A tryptophan on a helical turn, with cysteines close by in the sequence, is the landmark of this site on an SMI1/KNR4 family protein from an unclassified Caulobacter. Around it lie loops rich in aromatic and acidic residues.

The target's sequence: MRLSAIAFESLAREGGTTIVVPWIDGVSLIDFVAAFEREQGFDKLSSEERGGLIPEYFRFGPLDRHYLGRGDWPTGDDGTVLLGCQCGEWACDPFYARIEVEGDVVRWSAFGRYAGDEGYAGLAPIAFARDAYEEALRSLPVVEP

The starting design, a 93-residue helical minibinder: QSLRSLLHKAFRILRIIYDGESPEEVGEEIEEFKEELIETLKEIAEIVGEAEELERMMKGFKPDPNKLLEQSKELFQIGLALQKIAAKYERNQ

Predicted starting complex, target first:
């Protein structure tokens, strides 16, 4: 099974909040998803307005718990939100993945705007080495509940 | 007002209501935000052709400052349900 590299970019905003963007193999998740959506011929409106998450706005709990698929904020059966709307309101235009830890691997799968979004079935699962993934998470700011 | 701008407005209001540190601290303003949110959700539902579904989700809902947190969680879940419908609507356009 091929393993991808993972990093989390943290960008400061005015007012002391943070924008978090995952990067996979040196490509931001925003660009990765936008390229896929463009290739599929999706309505471009959503792909051009996606942005990183502002955890302070939505109180996802500890970031390591969230990105390990163990967050408790109201995403329900749709998975773990990884991107939101560029406006900062994640729920306006969310992008989810199911995140599972399977031994020494963290896997992202079932991508989409909601559970069962067949428009994203062409995005293959992405696997990361768990140690590298958890190390990447340690660089993120602590967000109190 | 476009579907996108209505969604931005709805979830900005929901964040303000839901993440409020002290409901009593923002009391009267929160009730005004709740009313504005409900009207925004109605506009979204009209655009996506789901006005009756929104009415069903909000059956019997009445703003109550003594139930602020409970109602803000309920409204957020209604908003997420409507956003999911809107996302499906946009894909079919």
């Amino acid at each position: 099974m091929r393993l991808s590299a993972i990093a989390f970019e943290s960008l400061a905003r005015e007012g002391g909040t943070t924008i978090v963007v995952p990067w996979i193999d040196g490509v931001s998740l925003i660009d990765f998803v936008a390229a896929f959506e463009r290739e599929q011929g999706f309505d471009k409106l959503s792909s051009e307005e996606r942005g990183g998450l502002i955890p302070e706005y939505f109180r996802f709990g500890p970031l390591d718990r969230h990105y390990l698929g163990r967050g408790d904020w109201p995403t329900g059966d749709d998975g773990t939100v990884l991107l939101g709307c560029q406006c900062g309101e994640w729920a306006c235009d969310p992008f989810y993945a199911r995140i599972e830890v399977e031994g020494d691997v963290v896997r992202w799968s079932a991508f989409g705007r909601y559970a069962g979004d067949e428009g994203y079935a062409g995005l293959a699962p992405i696997a990361f080495a768990r140690d590298a993934y958890e190390e990447a998470l340690r660089s993120l700011p602590v967000v109190e509940p | 007002q476009s579907l996108r701008s209505l969604l931005h407005k709805a979830f900005r209001i929901l964040r303000i209501i839901y993440d409020g540190e002290s409901p009593e601290e923002v009391g009267e303003e929160i009730e005004e935000f709740k009313e504005e949110l409900i009207e925004t959700l109605k506009e979204i539902a009209e655009i996506v052709g789901e006005a009756e579904e929104l009415e069903r989700m909000m059956k019997g809902f009445k703003p109550d400052p003594n139930k602020l947190l409970e109602q803000s969680k309920e409204l957020f879940q209604i908003g997420l349900a409507l956003q999911k419908i809107a996302a499906k609507y946009e894909r079919n356009q």

Every structure and outcome here comes from computation, and none has been measured in the laboratory.

The binder presents helices 1 and 4 to the target, whose landmark tryptophan is W90. Each step changes the parent, meaning the best design so far, and is compared with it. Swapped residues always belong to the binder.

We begin with D19E and Q83W. On helix 1, D19 grazes the target's Y57 and F58, while Q83 on helix 4 rests on its P94. The pair ranks far worse, and no reliable binding pose emerges. Tryptophan may be too bulky beside P94, but the two swaps cannot be separated.

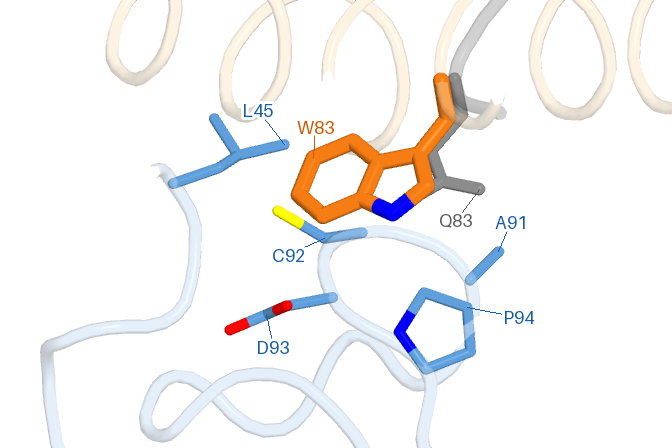
Q83W near the target's C92, D93 and P94, with the old side chain gray, the new one orange and target residues blue. Only one of the repeated predictions is pictured each time, with dashes for its possible hydrogen bonds; the text counts only contacts that most of the models share.

Step 2 combines L80Y and Q83E on helix 4, where L80 lies against the target's W90 and Q83 against P94. This is expected to hurt badly. The binder shifts, Y80 reaches the target's D78, Y96, Y114 and A115, and binder K84 loses its salt bridge to D78. E83 hydrogen-bonds to the backbone of target D93, but also brings two negative charges together. Either the displacement or the repulsion could outweigh the new bonds.

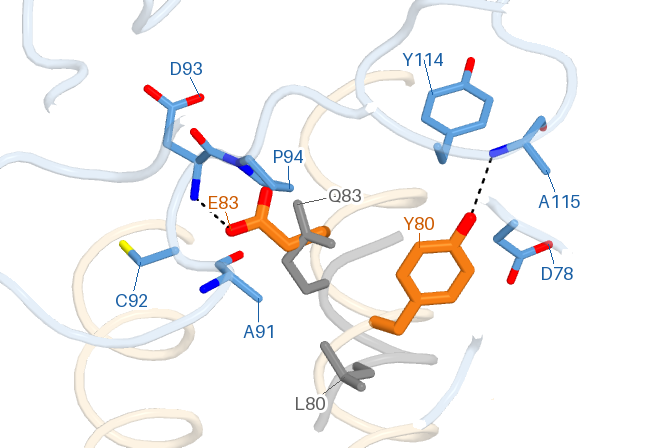
L80Y and Q83E among the target's D78, D93, P94, Y114 and A115.

Now consider R15K on helix 1. The arginine lies against the target's Y57, F58 and E89, forming a salt bridge with E89. The variant ranks worse. Lysine still touches Y57 and E89, but the bridge and the F58 contact disappear. Charge alone seems insufficient: arginine's flat guanidinium group can both lie against rings and pair with a carboxylate.

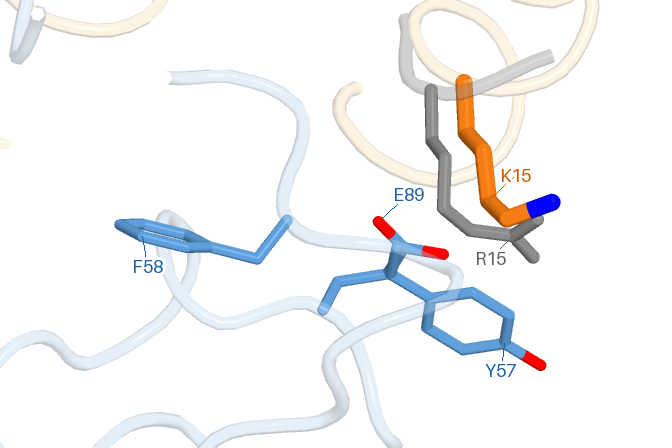
R15K beside the target's Y57, F58 and E89.

Step 4 makes L7E on helix 1 and Q77L on helix 4, where the old residues only brush the target's C92 and P74, respectively. Together they are expected to hurt. E7 meets C92 and hydrogen-bonds to the backbone of target D93, while L77 finds no lasting partner. Binder H8 and F11 both lose C92, so the new bond may cost useful packing.

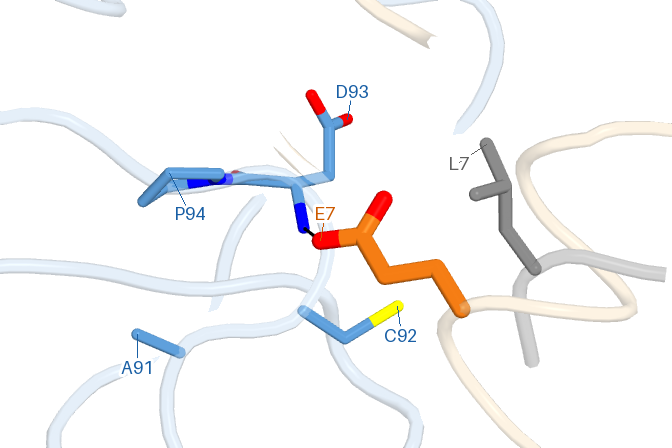
L7E near the target's A91, C92, D93 and P94.

Y18R replaces a helix 1 tyrosine that leans on the target's W73. It ranks far worse. R18 hydrogen-bonds to the backbone of target Y57 and lands beside the positively charged R59. Losing the ring-to-ring contact is a likely cost, perhaps compounded by repulsion.

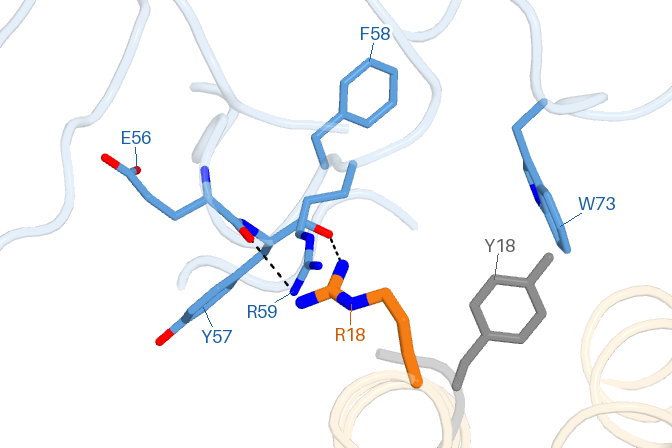
Y18R with the target's Y57, F58, R59 and W73.

With L80G, the leucine resting on the target's W90 loses its entire side chain. The swap is expected to hurt severely, and the complex can no longer be modelled with confidence. Glycine offers the tryptophan no nonpolar cover and tends to destabilize helices, and both effects may matter.

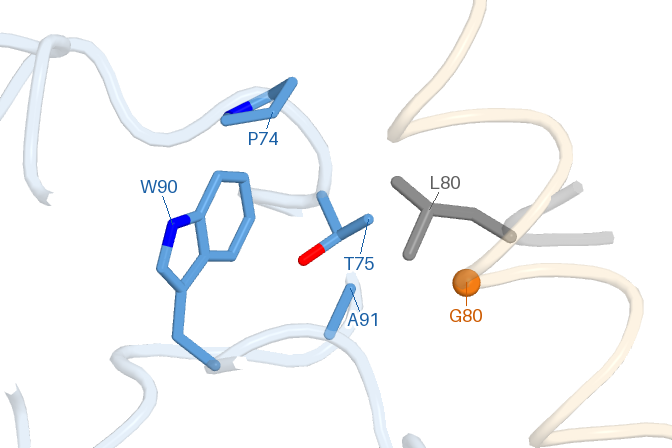
L80G near the target's W90 and A91.

One turn back along helix 4, F76M replaces a ring in contact with the target's W90 and A91. The design ranks about the same, so the parent stays. Methionine settles against the target's W73 instead, suggesting that a long, flexible nonpolar chain can find an alternative foothold here.

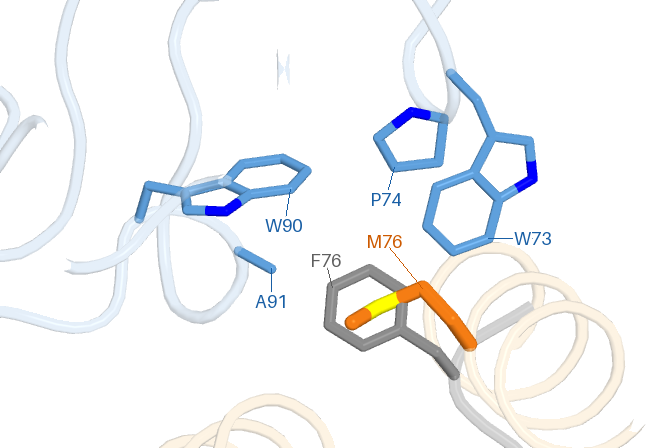
F76M among the target's W73, P74, W90 and A91.

Step 8 is R15V, at the arginine that engages the target's Y57, F58 and E89. It ranks far worse, with no dependable pose. Valine has neither the reach nor the charge to serve these partners, which plausibly explains why it costs more than lysine.

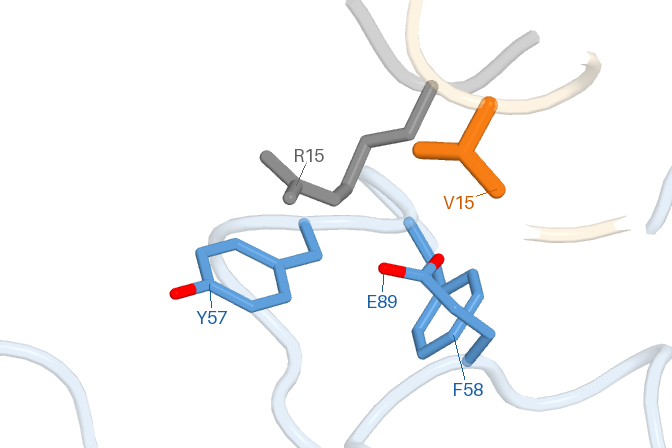
R15V facing the target's Y57, F58 and E89.

Next come R4Y and A87L. R4, on helix 1, forms a salt bridge with the target's E49, and A87, on helix 4, sits against its Y114. A large loss in predicted binding follows, and the binder's placement becomes uncertain. The missing charge or crowding at Y114 could be responsible.

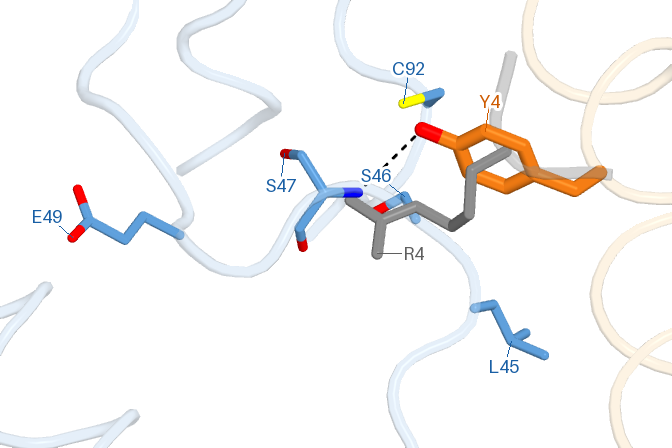
R4Y near the target's L45, S46, S47 and E49.

Step 10 joins L7T to Y18R, changing the leucine that skims the target's C92 and the tyrosine on its W73. The combination ranks worse, though less so than Y18R alone. T7 settles on C92, which may soften the loss. R18 again bonds to the backbone of target Y57 and leaves W73, this time without the close approach to R59. The missing aromatic contact is the common thread.

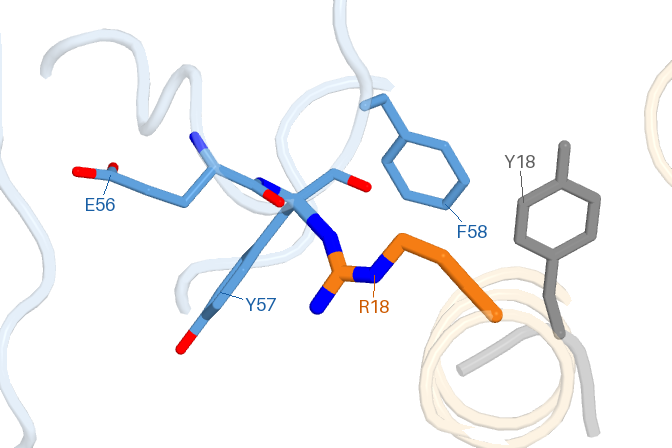
Y18R by the target's E56, Y57 and F58, with the old binder overlaid on the new pose.

A10L enlarges a helix 1 residue that makes no lasting contact with the target. It is expected to help, and this design becomes the parent. L10 does not engage the target either, but its neighbours adjust: binder L7 gains the target's C92 as F11 loses it, and H8 trades C85 for E89. Leucine may improve packing within the binder, although the contacts do not establish a reason.

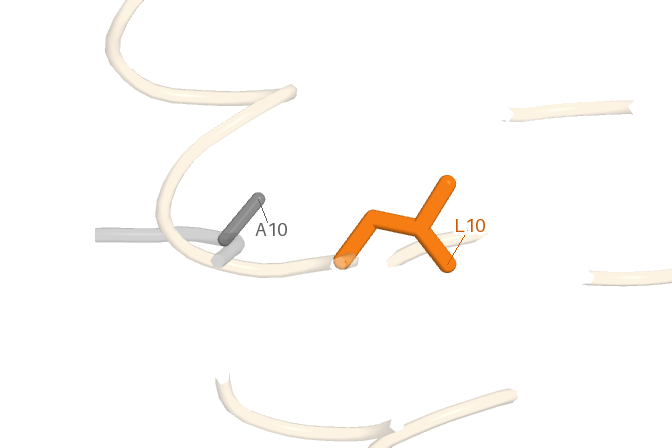
A10L, with no target residue near enough to show.

On this background, step 12 adds F33Y on helix 2 and I85K on helix 4, both at positions without steady target contact. The pair ranks better and is carried forward with A10L. Neither new side chain engages the target, yet the pose shifts. Binder F11 leaves W90 and gains E89 and C92, R12 regains E89, and R4 moves away from the like-charged target R113. The benefit appears indirect and cannot be assigned to either swap.

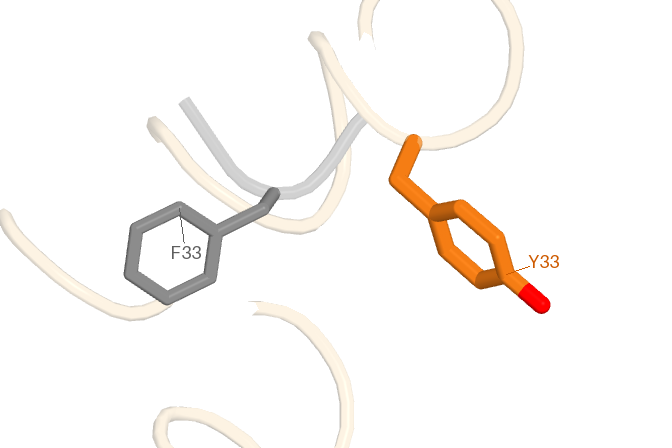
F33Y, with the old binder overlaid on the new pose and no target residue near enough to show.

F11W enlarges the helix 1 ring that now sits on the target's E89, A91 and C92. This is expected to hurt greatly. Tryptophan keeps those partners and adds a hydrogen bond to the A91 backbone, but binder F76 and L80 both lose A91. The larger ring probably wedges helix 4 away from that spot.

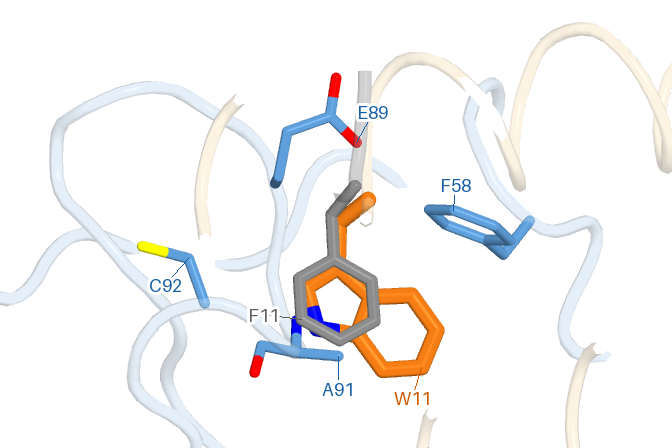
F11W against the target's E89, A91 and C92.

Step 14 pairs D19L with Q77K. In the current parent, D19 holds the target's R59 through a salt bridge and a backbone hydrogen bond, while Q77 just grazes its W73 and P74. The result ranks worse. L19 lies against Y57 and R59, and K77 has no steady partner. Giving up the charge pair is the likelier cause, though it is not isolated.

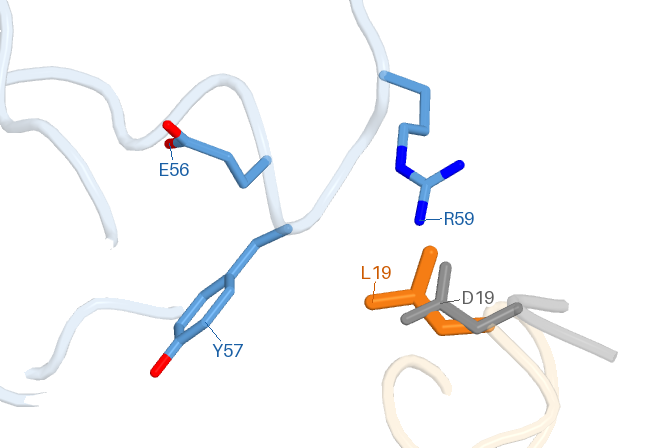
D19L beside the target's E56, Y57 and R59.

R15V returns, now with K73F on helix 4. R15 contacts the target's Y57 and bridges to E89, whereas K73 has no regular contact. The design ranks far worse. F73 reaches the target's P74, but V15 scarcely meets Y57 or E89. Since R15V alone was also very costly in the starting design, the lost arginine probably dominates.

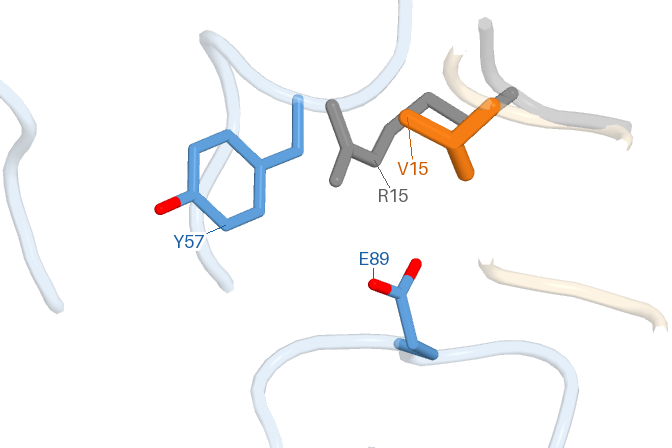
R15V opposite the target's Y57 and E89.

Take H8K together with F76L. On helix 1, H8 touches the target's C87, while F76 spans its W73, W90 and A91. These swaps are expected to hurt. K8 spreads across the target's C85, C87 and C92, but L76 keeps W73 and picks up F58 while leaving W90 and A91. The salt bridges from binder D19 to R59 and binder R91 to D117 also vanish. Methionine at 76 left W90 without penalty in an earlier parent, so the broken bridges may matter more.

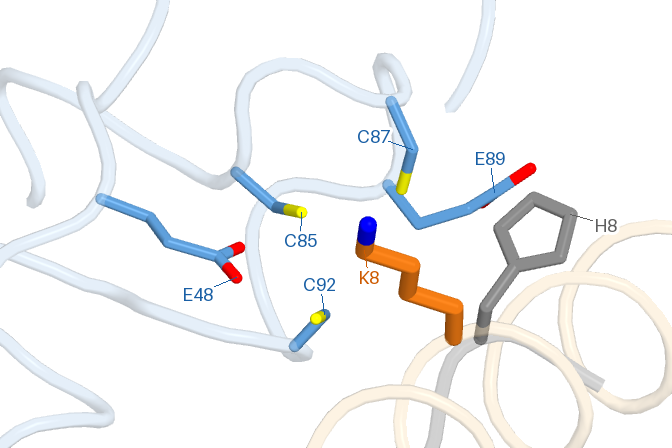
H8K among the target's C85, C87, E89 and C92.

E28K reverses a charge on helix 2, at a position with no lasting target contact. The ranking is essentially unchanged, and the swap is not kept. Lysine also stays clear of the target, presumably too far away for its charge to count.

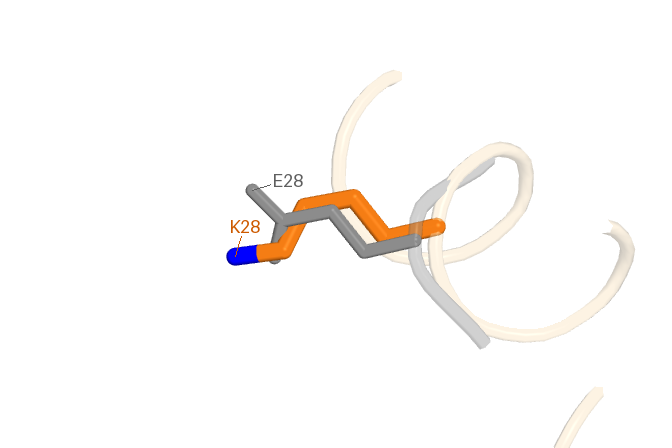
E28K, with no target residue close enough to draw.

T40L changes another helix 2 residue that does not engage the target. It ranks level with the parent, which is retained. Leucine makes no steady contact either, so its extra nonpolar surface apparently adds nothing to the interface.

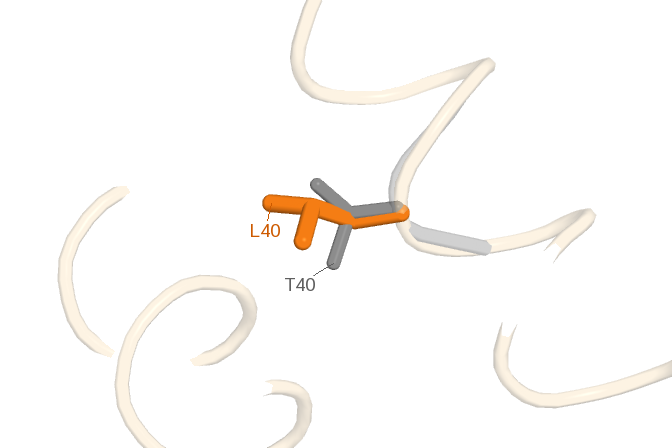
T40L, with no target residue in drawing range.

The best design overall is that of step 12, carrying A10L, F33Y and I85K. It ranks far better than the start and has a confidently predicted interface, although none of these swaps makes steady contact with the target.

Its sequence: QSLRSLLHKLFRILRIIYDGESPEEVGEEIEEYKEELIETLKEIAEIVGEAEELERMMKGFKPDPNKLLEQSKELFQIGLALQKKAAKYERNQ

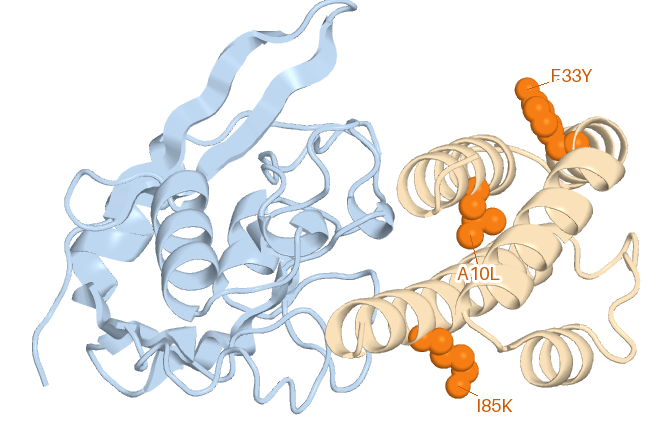
The final complex, with the target pale blue, the binder pale orange and the side chains changed from the start as orange spheres.

For this target, the predictions favor a closely fitted nonpolar core over its W90, A91 and C92. On the binder, that means phenylalanine at 11, leucine at 80 and phenylalanine at 76, where methionine was tolerated in the starting design. Position 15 calls for arginine to engage the target's Y57 and E89, and position 18 for an aromatic ring against its W73.

Around this core, the favored design pairs binder charges with opposite ones on the target: D19 with R59, R4 with E48 and D93, K84 with D78, and R91 with D117. It also keeps binder Q83 on the target's P94 and the small A87 on Y114, though the evidence for these rim positions comes from combined swaps or contacts alone. Supporting positions away from the interface are worth exploring. The predictions argue against tryptophan at 11, glycine at 80, lysine or valine at 15, arginine at 18, and new hydrogen bonds gained at the expense of the existing packing.